Fitting a minibinder to a DUF7344 domain

A phenylalanine sat on a helix of the target, a DUF7344 domain-containing protein, in a patch of leucines and a tyrosine rimmed by charged side chains. Against it lay a 63-residue minibinder with two helices. Every structure and every effect on binding described here came from computation, not from an experiment.

Target sequence: MNSDTTNAEQGSGDGSLPPNEIFDLLLNRRRRHALYFLSRRVGAVSIEELADGIAHREGTKRPDDRERISTGLHHIHLPKLVEAKVVTYDPATERVERLPACERLDPYLELAETDDLVHSPCPK

Starting binder: QEHEEAEEAMRKIIEELIDLLEAYKNEAKESGDDEASPAAEFLKRLIRKARKKLKKLKKKLKQ

The two are predicted to dock like this:
């Protein structure tokens, strides 16, 4: 009998993400910008959309900067986010989507975003 | 009310961040590195922001 009632506590990332794992996800500025972008979207987004959103937020306009961002997403940031079970990545469509556990990050992201605005050399 | 829930959530976040900061400090002492790490400095900034937000939430409750 594999019902949802017996497996809920055994699932990883079921809204019990510990603070040290949350903070580890937030240490990297580019990873924070990815999470900011995803928090303002509904549904899945492509890696290209995500990389564009990060580039816009960092104020970069050069094509090779977008490619570097995309490479870091593929090899570093998305693997960490998927491992923490806060997003899913579908390699067939190359799309990323928040999981419910990602909502646990939202209060921390709000605090970090305020700090990112203050520490940005190009504030608005 | 939503402010009571937000205040309690922020208190919990501050407690979690302070506990984490203390863990980083203890690791630094045991390794013989007294200088604050970049992660510890970022954590201190988040705690400061969280306390500021908590203060604003408390003011709205008293108004």
């Amino acid at each position: 009998m594999n019902s949802d009632t017996t497996n809920a506590e055994q699932g990883s990332g079921d809204g019990s993400l510990p603070p040290n794992e949350i903070f580890d996800l937030l240490l990297n500025r580019r990873r924070r910008h990815a999470l900011y972008f995803l928090s303002r979207r509904v549904g899945a987004v492509s890696i290209e959309e995500l990389a564009d959103g990060i580039a816009h937020r960092e104020g970069t306009k050069r094509p090779d900067d977008r490619e570097r961002i995309s490479t870091g997403l593929h090899h570093i940031h998305l693997p960490k986010l998927v491992e923490a079970k806060v997003v899913t990545y579908d390699p067939a469509t190359e799309r990323v989507e928040r999981l419910p556990a990602c909502e646990r990050l939202d209060p921390y992201l709000e605090l970090a975003e305020t700090d990112d605005l203050v520490h940005s050399p190009c504030p608005k | 009310q939503e402010h009571e829930e937000a205040e309690e959530a922020m208190r919990k976040i501050i407690e979690e961040l302070i506990d984490l900061l203390e863990a980083y400090k203890n690791e630094a002492k045991e390794s013989g590195d007294d200088e604050a790490s970049p992660a510890a400095e970022f954590l201190k900034r988040l705690i400061r922001k969280a306390r500021k937000k908590l203060k604003k939430l408390k003011k709205k409750l008293k108004q």

The binder's first helix supplied the interface residues from Met10 to Tyr24, and its second those from Ala39 to Lys53. Both reached that phenylalanine, the target's Phe23. Each candidate was made by editing the reference, meaning the best design so far, and was then compared with it.

The first candidate carried M10Y, A39E and K49D. Met10 had rested on the target's Leu111, Ala39 on its Leu27, and Lys49 on its Thr114 and Asp115. Together, the edits were predicted to worsen binding greatly. No reliable binding pose emerged, but an acid facing Asp115 and another beside the nonpolar Leu27 were plausible liabilities.

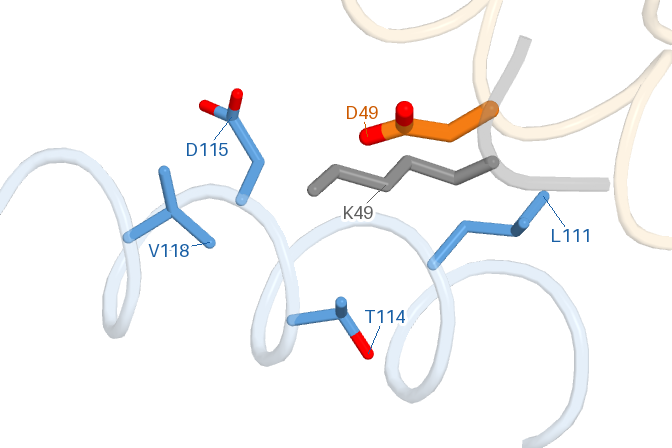
K49D near target Thr114 and Asp115, with the old side chain gray, the new one orange and target residues blue. These views use one predicted model apiece and draw its polar contacts as dashes; the description keeps to bonds found in a majority of the models.

Next came E16D, L20E and Y24R. Glu16 had touched the target's Pro19, formed a salt bridge with its Arg104 and hydrogen-bonded to its Tyr108. Leu20 had met target Asn20 and, along with Tyr24, Phe23. Binding was expected to fall far below the reference. The binder could not be placed with confidence, perhaps because charged groups made a poor cover for an aromatic ring.

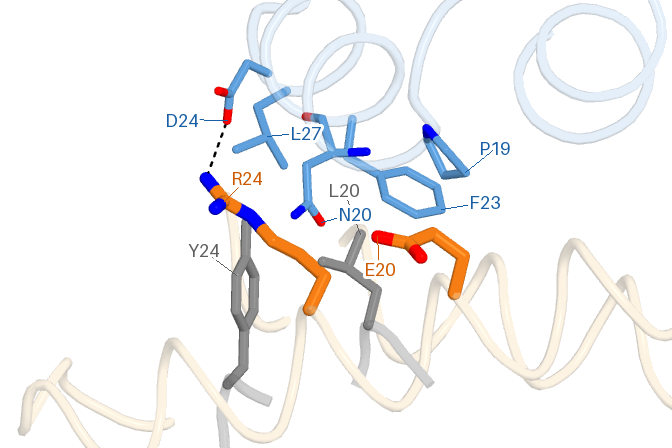
L20E and Y24R beside target Asn20, Phe23 and Asp24.

I13V and P38Y changed one residue on each helix. Ile13 had lain against target Pro107 and Tyr108, while Pro38 had no consistent partner. This mutant looked like an improvement in the prediction and became the reference. Val13 kept both contacts, Tyr38 only grazed target Leu27 and Arg32, and binder Leu46 lost touch with Phe23. These contacts did not explain the gain.

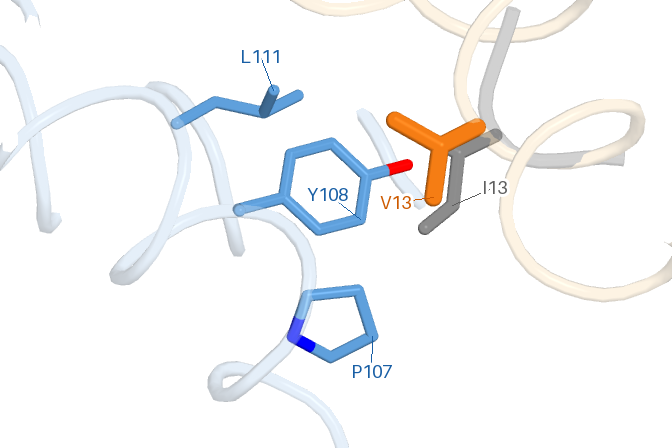
I13V beside target Pro107, Tyr108 and Leu111.

On that background came F42W, R45D and L46M. Phe42 had leaned on target Phe23 and Arg32, and Leu46 on target Leu111 and Ala112. Arg45 had touched the target's His119 and formed a salt bridge with its Asp115. The computed verdict was reduced binding. Trp42 reached further, adding target Leu26, Leu27 and Ala112, but Asp45 found no partner and Met46 shifted to target Phe23 and Tyr108. Losing the salt bridge may have outweighed the larger ring's extra packing.

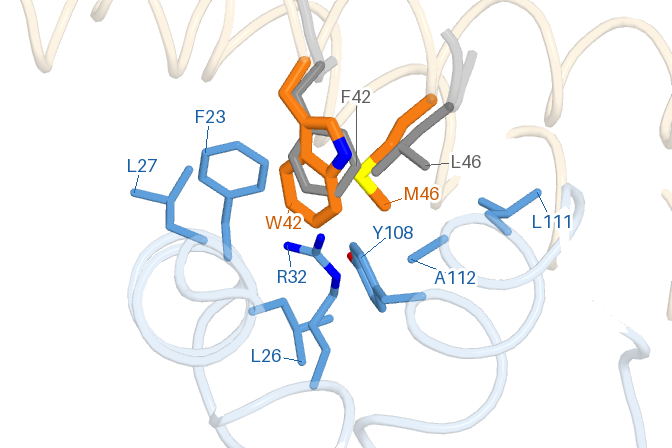
F42W and L46M among target Phe23, Leu27, Arg32 and Tyr108.

Another candidate paired Y24S with L46M, replacing the tyrosine on target Phe23 and the leucine on target Leu111 and Ala112. The pair lowered predicted binding. Ser24 made no lasting contact, and Met46 traded the leucine's partners for target Tyr108. As in the previous candidate, binder Val13 let go of Pro107. Serine was probably too short, and the flexible methionine may have unsettled the packing.

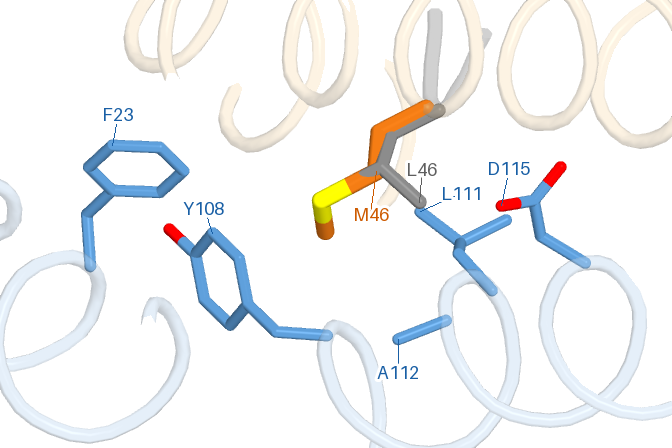
L46M near target Tyr108, Leu111 and Ala112.

Y24L and L43W altered two residues that had both touched target Phe23. With these in place, binding was expected to drop sharply. There was no trustworthy pose to inspect, though tryptophan may have crowded a space that suited leucine.

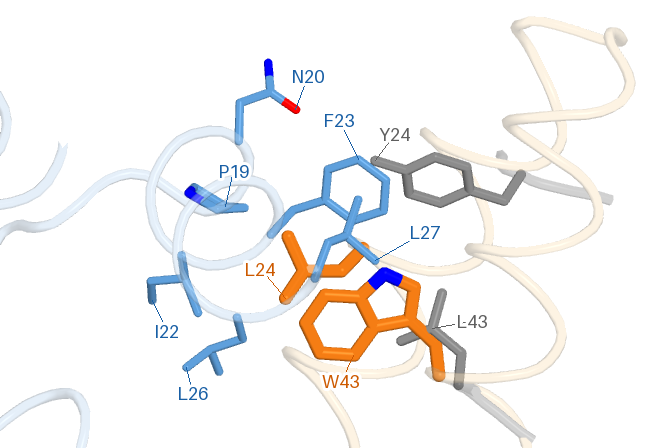
L43W and Y24L around target Phe23, Leu26 and Leu27.

L17N was then combined with L46M. Leu17 had sat against target Tyr108, and Leu46 against target Leu111 and Ala112. Honestly, the modelled mutant looked like a long step backward. It had no convincing position on the target. Burying asparagine's polar amide where a leucine had been was one possible cost.

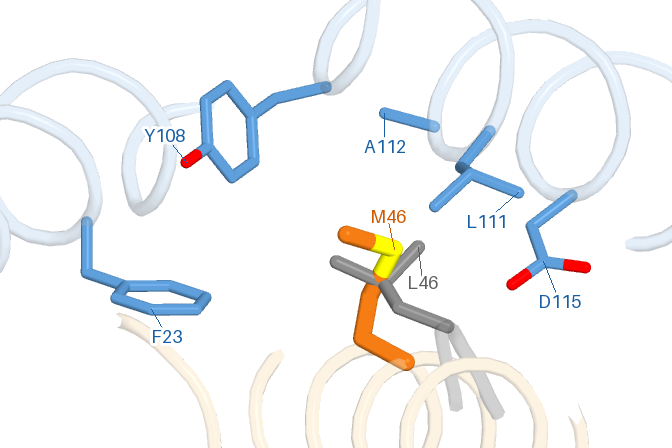
L46M with target Phe23, Tyr108, Leu111 and Ala112.

A39V, R45E and L46M all fell on the second helix. In the reference, Ala39 touched the target's Phe23, Arg45 its Asp115 and His119, and Leu46 its Leu111 and Ala112. The verdict was greatly reduced predicted binding, with the pose left unresolved. Glu45 would have turned an attraction to Asp115 into a repulsion, although the other edits could also have contributed.

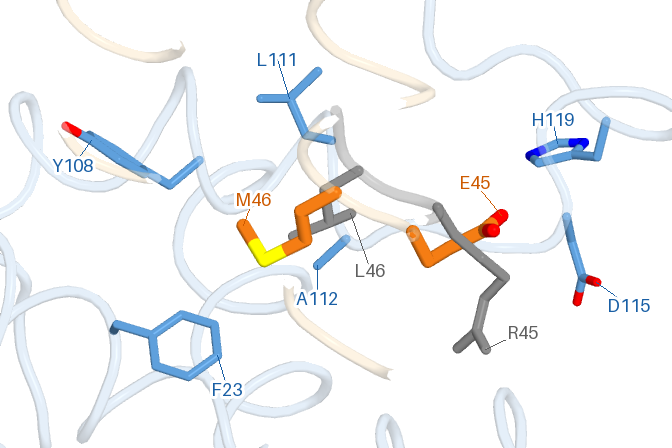
L46M and R45E near target Leu111, Asp115 and His119.

E16N, A50G and K60A followed. Glu16 had engaged target Pro19, Arg104 and Tyr108, Ala50 had rested on target Leu111, and Lys60 had no regular contact. The trio improved predicted binding and was carried forward. Asn16 gave up the Arg104 salt bridge but kept Pro19 and the hydrogen bond to Tyr108. Gly50 hardly reached Leu111, and Ala60 stayed clear of the target. Meanwhile binder Lys49 gained a salt bridge with target Asp115, which may have helped, though no single edit could be credited.

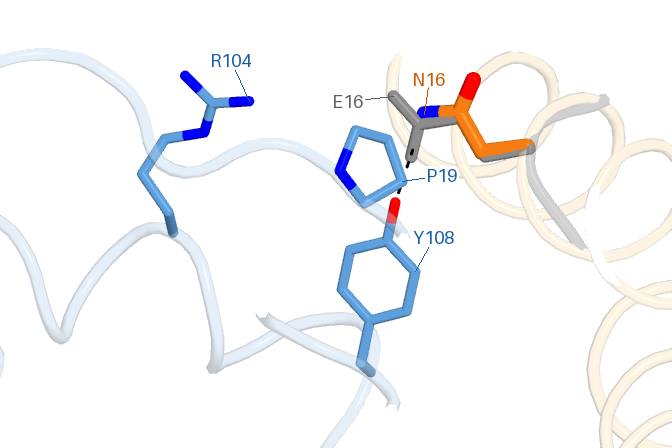
E16N beside target Pro19, Arg104 and Tyr108.

The new reference received M10T and L20R. Met10 had touched target Leu111, and Leu20 had spanned target Pro19, Asn20 and Phe23. Binding was expected to decrease. Thr10 lost its contact, and Arg20 kept only Asn20 and Phe23. Binder Tyr24, Ala39 and Phe42 all left Phe23 while Leu17 moved onto it, suggesting that the packing around the ring had been disturbed.

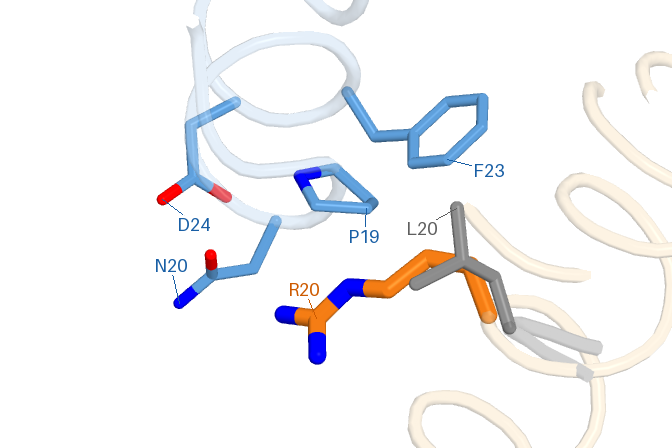
L20R beside target Pro19, Asn20 and Phe23.

F42L, L46F and K53N came together. Phe42 had met the target's Phe23 and Arg32, Leu46 its Leu111 and Ala112, and Lys53 had formed a salt bridge with its Glu110. In the model, this mutant looked like a step backward. Leu42 touched target Phe23 and Leu27, Phe46 touched Phe23 and Ala112, and Asn53 merely brushed Glu110 and Leu111. The salt bridges from binder positions 49 and 53 both disappeared, which likely contributed.

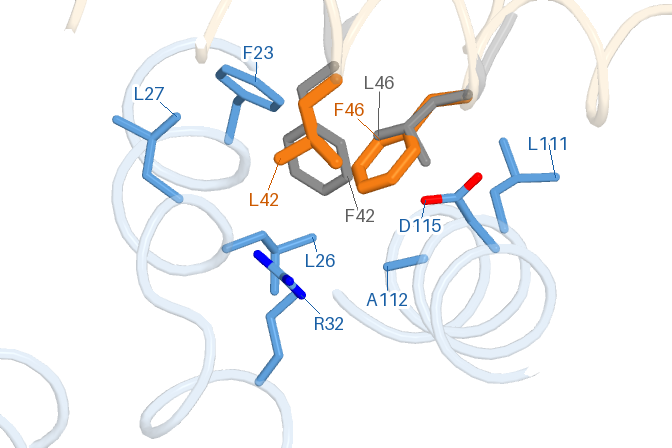
F42L and L46F among target Phe23, Leu27 and Ala112.

F42Y, L46V and K49R replaced the same phenylalanine and leucine, plus the lysine lying on target Thr114 and Asp115. The computed verdict was much weaker binding. No dependable pose was found, so the cause stayed uncertain. Each swap was chemically conservative, but an added hydroxyl and a shortened side chain could have spoiled a close nonpolar fit.

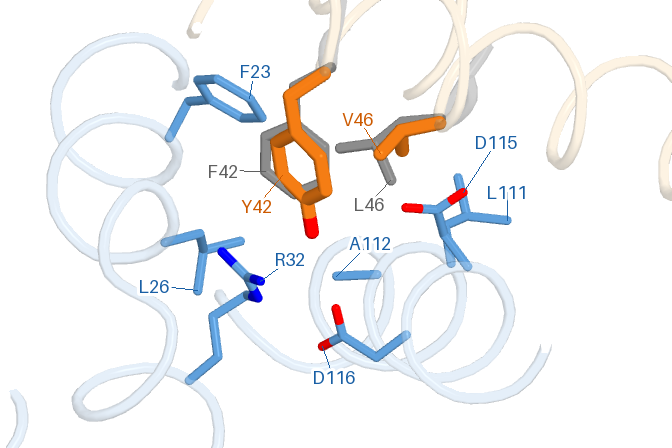
F42Y and L46V near target Phe23, Arg32 and Leu111.

Then came L20F, F42Y and R45Q. Leu20 and Phe42 had shared target Phe23, and Arg45 had paired with target Asp115. These edits worsened predicted binding by a wide margin. Phe20 kept target Asn20 and Phe23 but lost Pro19. Tyr42 left Phe23 for target Leu27 and a hydrogen bond to Arg32, Gln45 held nothing, and binder Tyr24 and Ala39 also slipped off Phe23. The new hydrogen bond apparently could not repay the lost packing and salt bridge.

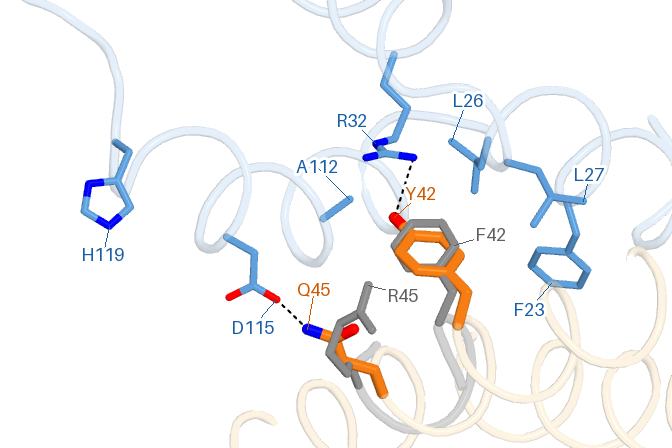
F42Y and R45Q with target Leu27, Arg32 and Asp115.

F42V, K49L and K53L put aliphatic side chains along the second helix. Phe42 had touched target Phe23 and Arg32, while the lysines had paired with target Asp115 and Glu110, respectively. Binding was expected to decline steeply, and the binder's placement was uncertain. Valine probably could not fill the ring's space, and neither leucine could form a salt bridge.

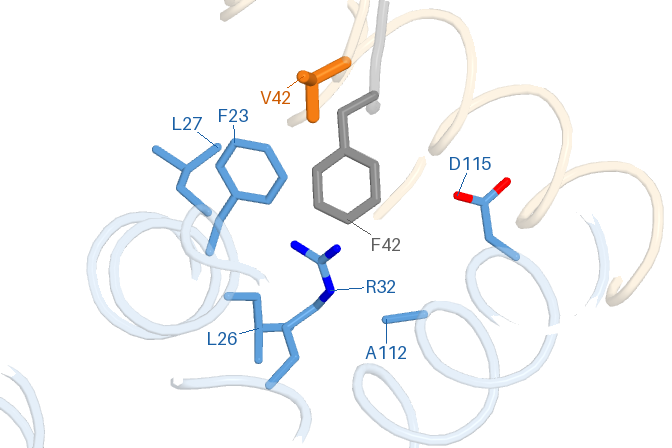
F42V, laid onto the reference's pose, near target Phe23 and Arg32.

A9L was tried with K49L. Ala9, on the first helix, had made no stable contact, and Lys49 had lain along target Thr114 while pairing with Asp115. The mutant looked like a gain in predicted binding and became the reference. Leu9 reached target Pro107, and Leu49 added target Leu111 while still touching Thr114 and Asp115. Extra nonpolar packing from either or both seemed to outweigh the lost salt bridge.

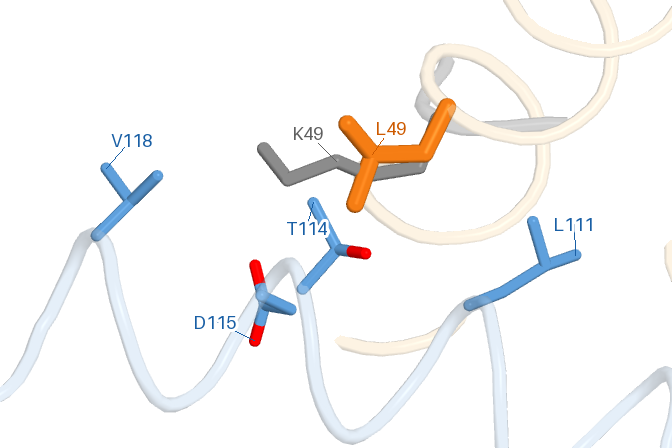
K49L beside target Leu111, Thr114 and Asp115.

N16Y and L20F introduced rings on the first helix. Asn16 had touched target Pro19 and hydrogen-bonded to Tyr108, and Leu20 had covered target Pro19, Asn20 and Phe23. The verdict was reduced binding in the model. Tyr16 kept Pro19 without the hydrogen bond, and Phe20 again lost Pro19. Either loss might have accounted for the decline.

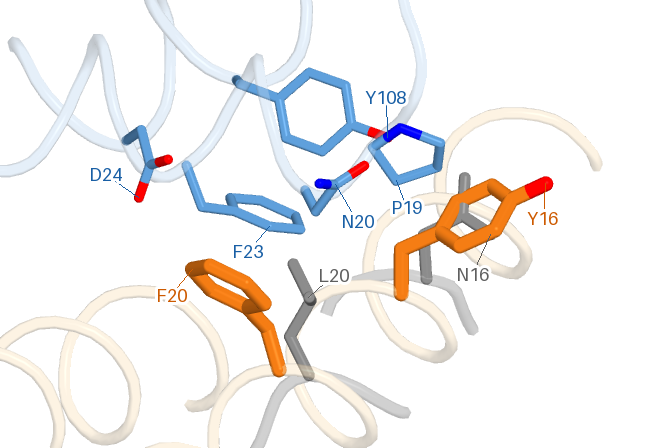
L20F and N16Y near target Pro19, Phe23 and Tyr108.

F42V, R45K and K53L changed the ring on target Phe23 and Arg32, along with the partners of target Asp115 and Glu110. The combination was predicted to weaken binding severely, and it gave no credible pose. Lys45 preserved the positive charge, so suspicion fell more on F42V and K53L, which had fared badly together before.

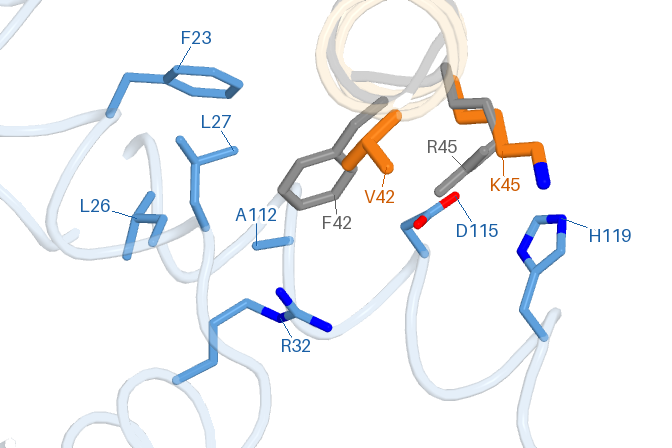
F42V and R45K, laid onto the reference's pose, near target Phe23, Arg32 and Asp115.

L20W, Y24I and L49M spanned both helices. Leu20 and Tyr24 had rested on target Phe23, and Leu49 on target Leu111, Thr114 and Asp115. Binding was expected to fall relative to the reference. Met49 kept the same partners, but Trp20 exchanged target Pro19 and Asn20 for Leu27. Binder Ile24, Ala39 and Phe42 were all out of contact with Phe23, perhaps in part because the bulky tryptophan on that ring displaced them.

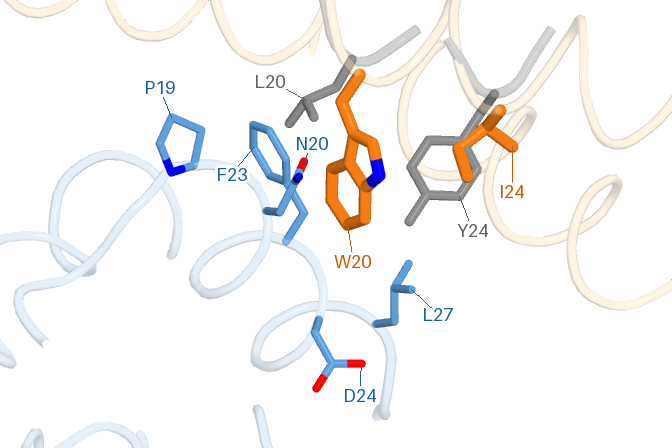
L20W and Y24I beside target Asn20, Phe23 and Leu27.

The best design overall was the one that added A9L and K49L to the earlier I13V, P38Y, E16N, A50G and K60A. It was predicted to bind far better than the starting binder, with a confidently modelled interface.

Final binder: QEHEEAEELMRKVIENLIDLLEAYKNEAKESGDDEASYAAEFLKRLIRLGRKKLKKLKKALKQ

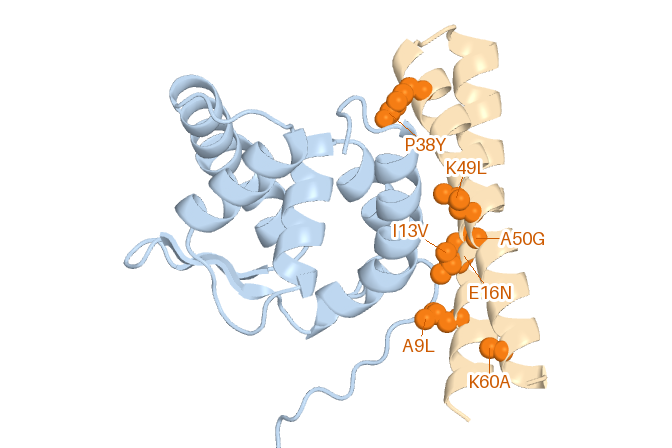
The whole final complex, with the target pale blue, the binder pale orange and side chains that differ from the start as orange spheres.

The predictions favored a snug, largely nonpolar cover for target Phe23, made of binder Leu20, Tyr24, Ala39, Phe42 and Leu43. They also favored aliphatic side chains along the target's Pro107, Tyr108, Leu111 and Ala112, supplied by binder Leu9, Met10, Val13, Leu17, Leu46 and Leu49. Among polar contacts, the preferred designs kept a hydrogen bond from binder position 16 to target Tyr108, and salt bridges from binder Arg45 and Lys53 to target Asp115 and Glu110. The salt bridges from binder positions 16 and 49 appeared expendable.

Because edits always came in groups, the warnings were patterns and not isolated effects. The predictions disfavored charges or extra bulk around target Phe23, acids facing target Asp115, and small polar residues at binder positions 10, 17 and 24. Every candidate that replaced binder Leu20, Tyr24, Phe42, Arg45, Leu46 or Lys53 fell behind its reference, while the favored designs left those residues in place and adjusted the positions around them.